# Fitting a helix to a patch of rings and charges

How does a small helical protein settle on a surface where aromatic rings lie beside charged groups? The rings favor being covered, while the charges need water or a polar partner. That was the problem posed by the strands and loops of our target, a DUF5640 domain-containing protein from Methanocorpusculum.

The target sequence: MTSKTDEIVGTWHADQEYYDHGTYFNLKYVFALDGTVTEFWYDVNDGTLQKQFDLIWEKDSDGEYTLNDGKDFRKYTISNDNLCDVDFSLYYHRG

The starting minibinder, 63 residues long: SERLKEIRKKIEKLIEKAIKKEGINRKKGLKALKEMVKGMDHEETAHFLLPIRELKQLIRKLP

Structure prediction before any mutation:
Amino acid sequence: MTSKTDEIVGTWHADQEYYDHGTYFNLKYVFALDGTVTEFWYDVNDGTLQKQFDLIWEKDSDGEYTLNDGKDFRKYTISNDNLCDVDFSLYYHRG
Amino acid sequence: SERLKEIRKKIEKLIEKAIKKEGINRKKGLKALKEMVKGMDHEETAHFLLPIRELKQLIRKLP
């Protein structure tokens, strides 16, 4: 079913700040071995958690992954220790 | 800025078309979305990520 380890498992931080309704956010992903992903949005000014989304991940092939957010599928890749949201060319680094 | 207002108008127009299901289908919508994102830099994409995700969801439900 799933590997005990995988390159995607762990914590990833967005390289860019994200915007929503007048506020900027630092975005973090936590990928767990059990196939779950949590997407956190922290206010850049005070560091407080403002949004949290629960997703599921599956490995499609080496370095290629699909995330399901309950409404749509998102394609992510890992190359040279960088995670990428392929549709939008948005990058994440380990932390 | 004028660039961000331009992008917002494009997103809003496509969202409206997708909700009304007028002048758009899944194939045309995904192509239009891809072309729009391709013309945006990383800061612009991060700025509009949430409405673009909403738009993508709406388009993927079209016939």
């Amino acid at each position: 079913m799933t590997s005990k380890t995988d390159e995607i498992v762990g914590t990833w931080h967005a390289d860019q700040e994200y915007y929503d309704h007048g506020t900027y956010f630092n975005l973090k992903y936590v990928f767990a071995l059990d196939g779950t992903v949590t997407e956190f949005w922290y206010d850049v000014n005070d560091g407080t958690l403002q949004k949290q989304f629960d997703l599921i991940w599956e490995k499609d092939s080496d370095g290629e992954y699909t995330l399901n957010d309950g409404k749509d599928f998102r394609k992510y890749t890992i190359s040279n220790d960088n995670l990428c949201d392929v549709d939008f060319s948005l990058y994440y680094h380990r932390g | 800025s004028e660039r961000l207002k331009e992008i917002r108008k494009k997103i809003e127009k496509l969202i409206e078309k997708a909700i009304k299901k007028e002048g758009i289908n899944r194939k045309k919508g995904l192509k239009a979305l891809k072309e729009m994102v391709k013309g945006m830099d990383h800061e612009e994409t991060a700025h509009f990520l949430l409405p673009i995700r909403e738009l993508k969801q709406l388009i993927r439900k079209l016939p």

All the structures and binding effects we will discuss were predicted by computer, and none was measured at the bench.

The binder met the target mainly through its third helix, where all the substitutions fell. Each design was built on the running best and compared with it.

## The middle of the helix and its neighbors

The first design had tyrosine in place of Leu49 and arginine in place of Gln57. The modelled interface improved greatly. Tyrosine kept leucine's contacts with the target's Tyr18, Phe88 and Leu90, reached its Trp41, and hydrogen-bonded to its Arg74 and Asp85. A ring with a polar tip plausibly suited this mixed surface. Arg57 still touched target Lys71 but left Asp72. We cannot divide the credit, and both substitutions were carried forward.

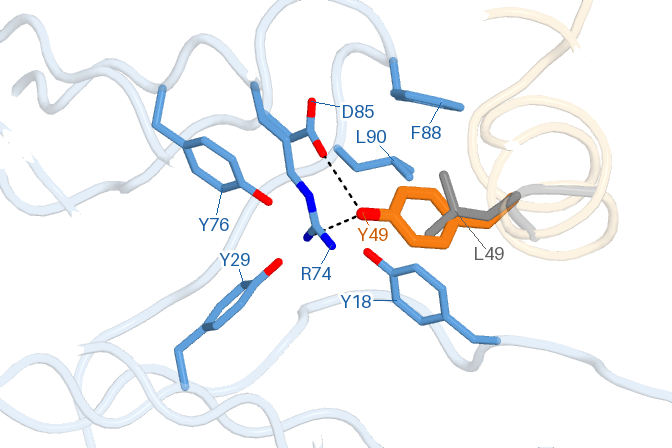
Tyrosine (orange) in place of Leu49 (gray), with target residues in blue, including Tyr18, Arg74, Asp85 and Phe88. Only one of the repeated predictions is pictured each time, with dashes for its possible hydrogen bonds; the text counts only contacts that most of the models share.

Next door, valine in place of Leu50 scored far below the running best. Leucine had rested against the target's Asp20 and Trp41, and now the binder could not be placed reliably. Perhaps valine, shorter and less comfortable in a helix, could not reach them.

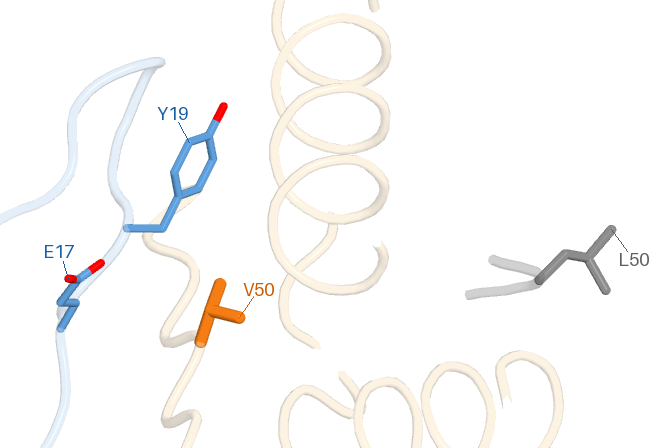
Valine in place of Leu50 near target Glu17 and Tyr19, with the old binder overlaid on the new pose.

With tryptophan in place of Thr45 and tyrosine in place of Leu50, the predicted effect was strongly negative. Threonine had lain against the target's Phe88 and Leu90, and leucine against its Trp41. Either large ring may have crowded the interface, but no dependable arrangement emerged to show which.

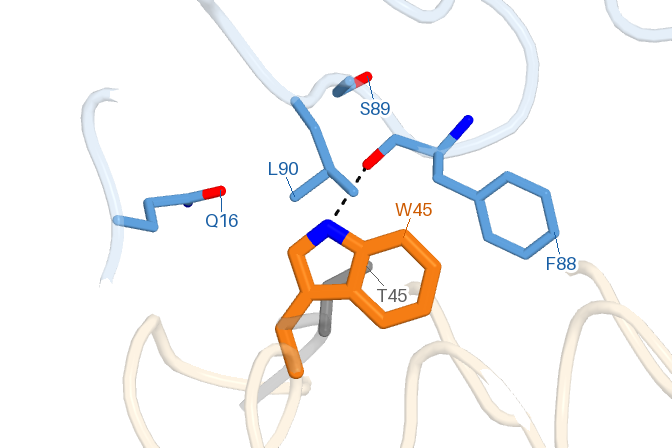
Tryptophan in place of Thr45, with target Gln16, Phe88, Ser89 and Leu90.

Then came leucine in place of His42 and alanine in place of Tyr49, and the modelled interface deteriorated sharply. Histidine had touched the target's Gln16 and Tyr91, and alanine lacked the reach for tyrosine's contacts. The binder's position became uncertain, and either loss could have been responsible.

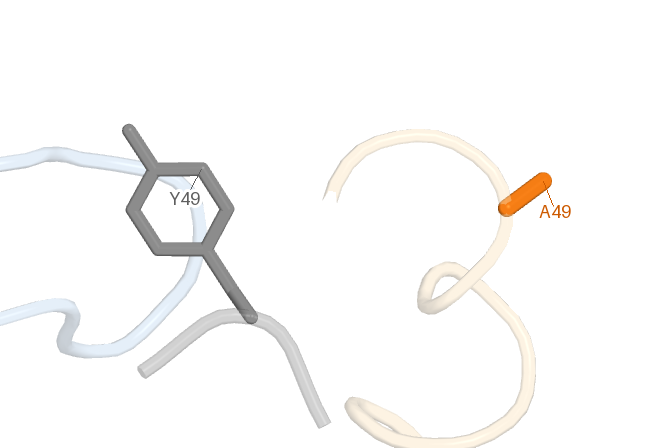
Alanine in place of Tyr49, with the old binder overlaid on the new pose.

Isoleucine in place of His47 scored far below the running best. Histidine had leaned on target Tyr19, whereas isoleucine gave no trustworthy contacts. We might infer that a flat ring fitted there better than a branched chain.

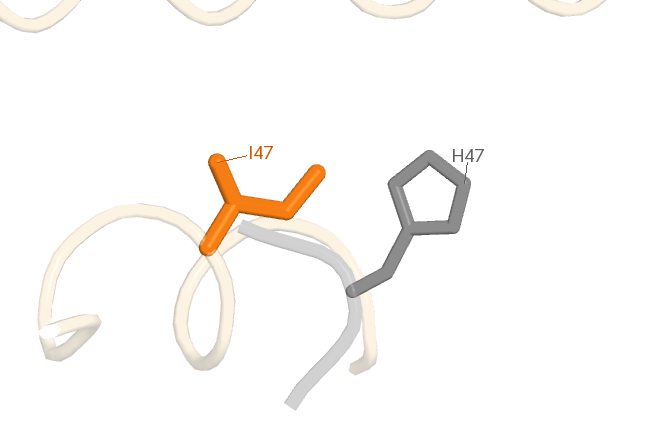
Isoleucine in place of His47, with the two binders superimposed.

## Beside the acidic loops

Further along the helix, leucine in place of Lys56 had a positive predicted effect. Lysine had formed salt bridges with the target's Asp72 and Asp87 and a hydrogen bond to its Phe73 backbone. Leucine simply rested on Asp87, and binder Arg60 took up the backbone bond. Binder Arg53 switched from target Asp69 to Asp85, while Tyr49 lost contact with target Asp85 and Leu90. Possibly the nearby arginines made lysine's charge dispensable. This design became the running best.

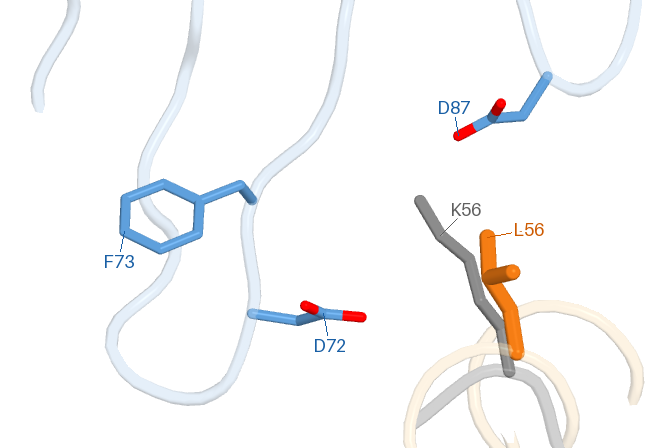
Leucine in place of Lys56, with target Asp72, Phe73 and Asp87.

## The aromatic strands and the ends of the interface

The next design carried methionine in place of Ala46 and lysine in place of His47. Its modelled interface deteriorated badly. Alanine had nestled against the target's Gln16, Tyr18 and Leu90, and histidine against its Tyr19 and Tyr24. With no credible complex, this pair could not separate added bulk from a lost ring.

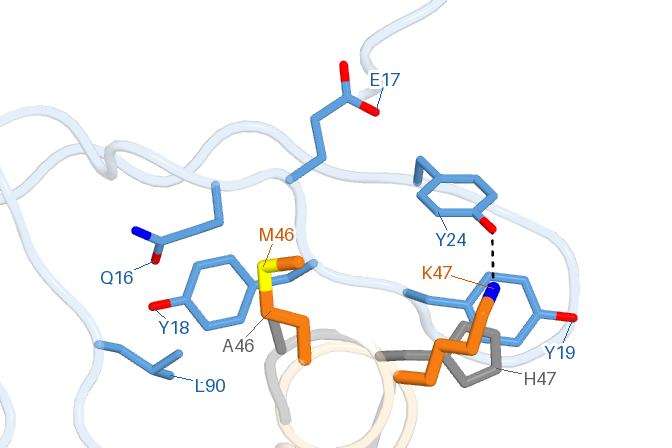
Methionine in place of Ala46 and lysine in place of His47, near target Gln16, Tyr18, Tyr19 and Tyr24.

Valine in place of Tyr49, on its own, had a strongly negative predicted effect. Tyrosine had spanned the target's Tyr18, Trp41 and Phe88 while bonding to its Arg74, and valine left the docking unresolved. Here we had direct evidence that this position mattered, probably through its reach.

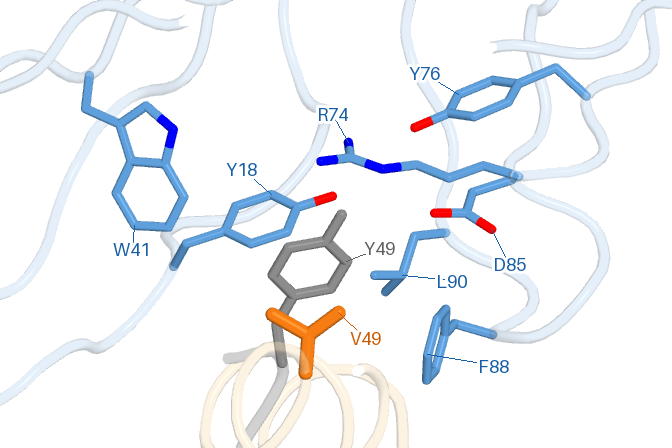
Valine in place of Tyr49, near target Tyr18, Trp41, Arg74 and Phe88.

A design with glutamate in place of Thr45 and tyrosine in place of Arg60 scored far below the running best. It put a charge where threonine had met the target's Phe88 and Leu90, and removed the one that paired with its Asp72 and Asp87. Either could explain why no clear binding mode remained.

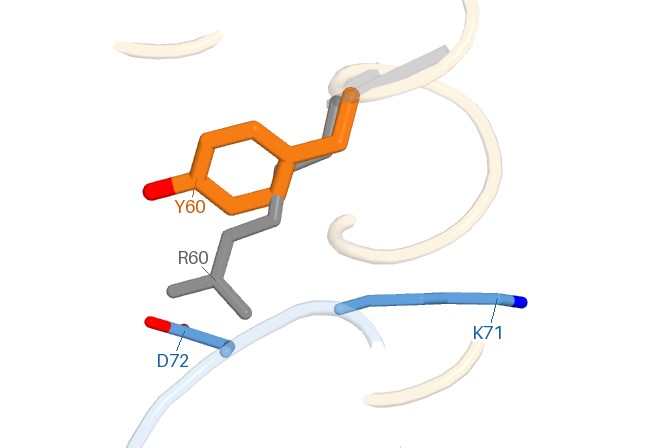
Tyrosine in place of Arg60 near target Lys71 and Asp72, with the binders superimposed.

What about methionine in place of Ala46 alone? The modelled interface deteriorated severely, and the binder had no well-defined position. Methionine was therefore damaging even without the lysine, presumably because the space beside target Tyr18 had room for little more than a methyl group.

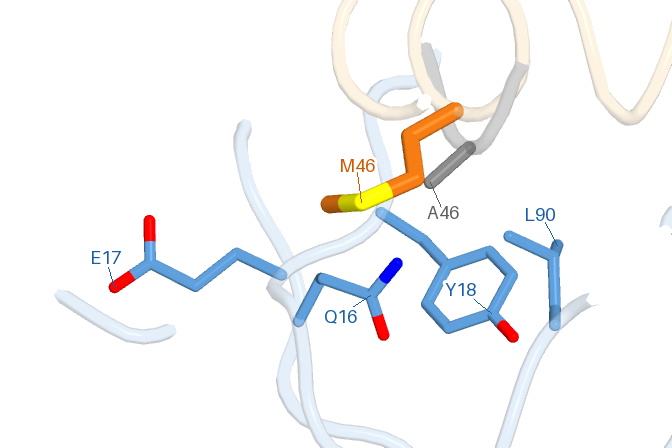
Methionine in place of Ala46, with target Gln16, Glu17, Tyr18 and Leu90.

For serine in place of Tyr49 with glutamate in place of Arg53, the predicted effect was heavily negative. Arginine had touched the target's Arg74 and Phe88 and paired with its Asp85. Glutamate might have suited that arginine but repelled the aspartate, and serine offered no ring. The complex was too uncertain to untangle these effects.

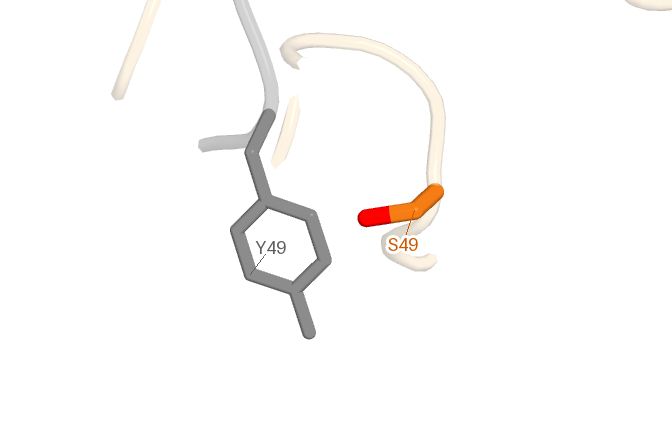
Serine in place of Tyr49, with the old binder laid over the new pose.

Leucine in place of His42, combined with tyrosine in place of Arg60, scored far below the running best. The original side chains had hydrogen-bonded to the target backbone at Ser89 and Phe73, at opposite ends of the site. No firm placement was found, perhaps because one or both ends had loosened.

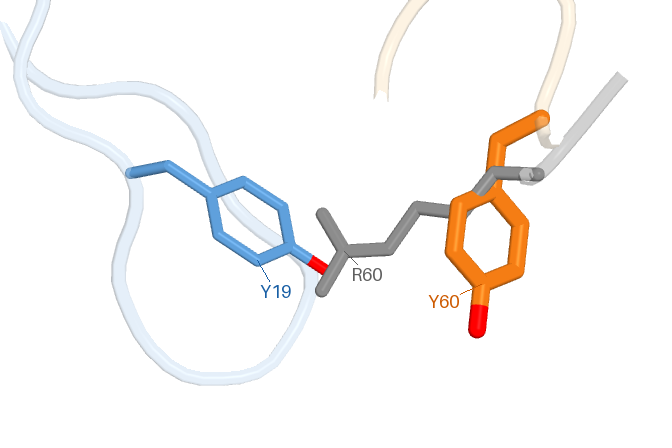
Tyrosine in place of Arg60 near target Tyr19, with the binders overlaid.

## Around the target's Phe88

Serine in place of Thr45 left the modelled interface about as good as before. It kept threonine's contact with target Leu90 and lost the one with Phe88, suggesting that the methyl group contributed little. The running best retained threonine.

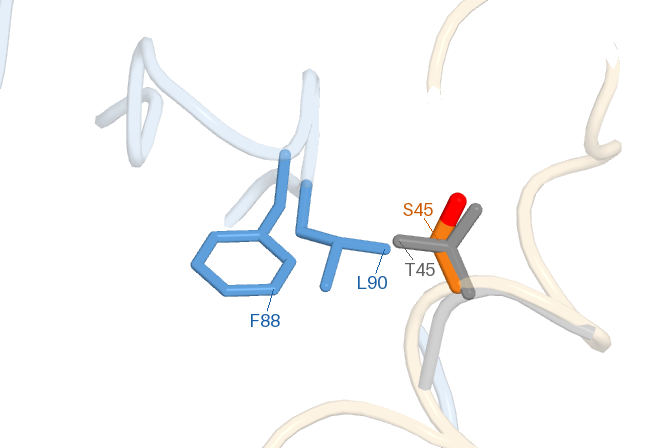
Serine in place of Thr45, with target Phe88 and Leu90.

With leucine in place of Ile52, the modelled interface improved. Both isomers touched target Phe88, so that contact alone did not explain the gain. Elsewhere, binder Leu56 reached Phe88 too, Arg53 added a salt bridge to target Asp87, and Tyr49 regained target Leu90 as Ala46 lost it. Moving the side chain's branch outward may have let the helix settle more comfortably. Leucine was carried forward.

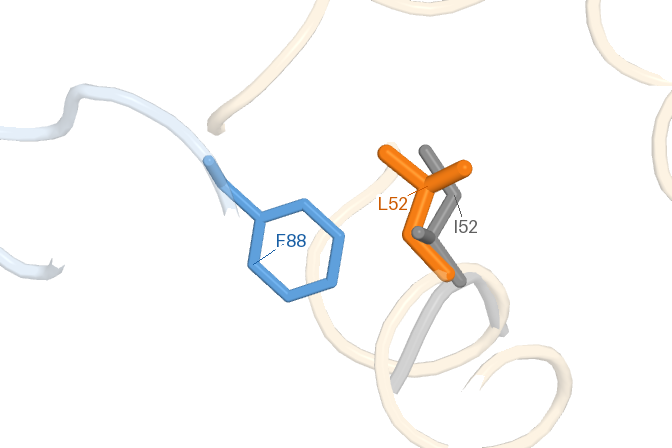
Leucine in place of Ile52, with target Phe88.

## The edges of the site

Phenylalanine in place of His47 scored roughly level with the running best. It met the target's Tyr19 and Tyr24 just as histidine had, supporting the idea that ring shape counted more than polarity. Histidine stayed.

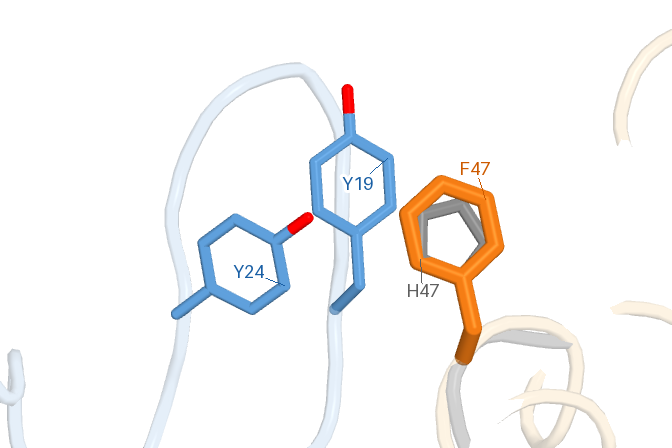
Phenylalanine in place of His47, with target Tyr19 and Tyr24.

Leucine in place of His47, together with phenylalanine in place of Arg60, had a sharply negative predicted effect. One substitution removed the ring beside the target's tyrosines, and the other removed the charge beside its Asp72 and Asp87. No convincing complex resulted, and neither can be singled out.

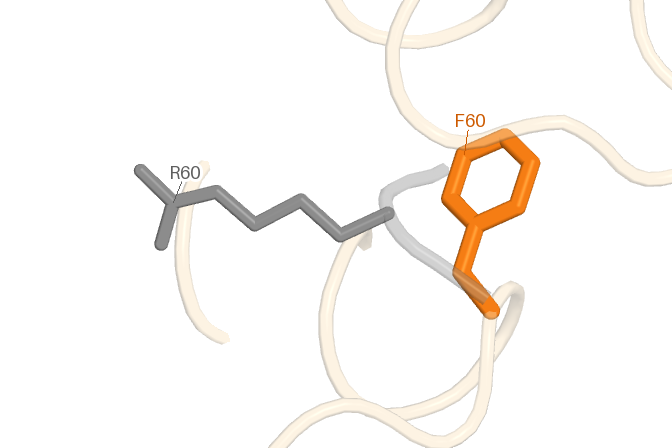
Phenylalanine in place of Arg60, with the two binders superimposed.

## The whole interface

The best design overall carried tyrosine in place of Leu49, leucine in place of both Ile52 and Lys56, and arginine in place of Gln57. It scored far above the start, with a confidently predicted interface.

Its sequence: SERLKEIRKKIEKLIEKAIKKEGINRKKGLKALKEMVKGMDHEETAHFYLPLRELLRLIRKLP

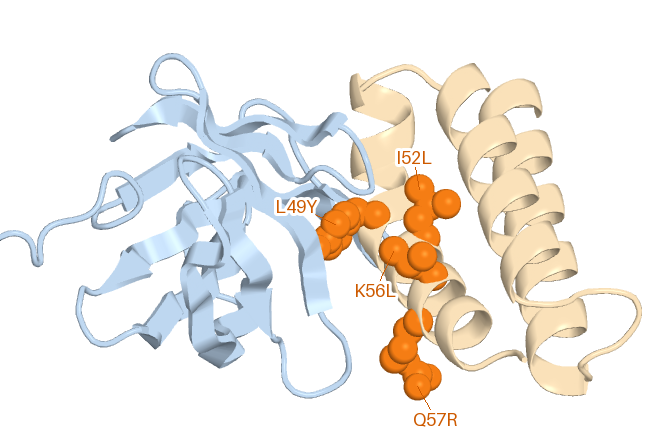
The final complex, with the target pale blue, the binder pale orange, and side chains that differ from the start as orange spheres.

So what did this target want? At the center, the predictions favored tyrosine at binder position 49, covering the target's rings and bonding to its Arg74. Around it they favored leucines: at 50 against target Trp41, and at 52 and 56 against target Phe88. Position 46 did best with small alanine, 45 accepted threonine or serine, and 47 accepted either flat ring tried. The best design also kept His42 against the target backbone and Arg53 and Arg60 against its aspartates, although none of these, nor Arg57, was tested alone.

The predictions argued against valine at 49 or 50, methionine at 46 and isoleucine at 47. More tentatively, since the evidence came from paired substitutions, they disfavored bulk or negative charge at 45 and the loss of arginine at 53 or 60.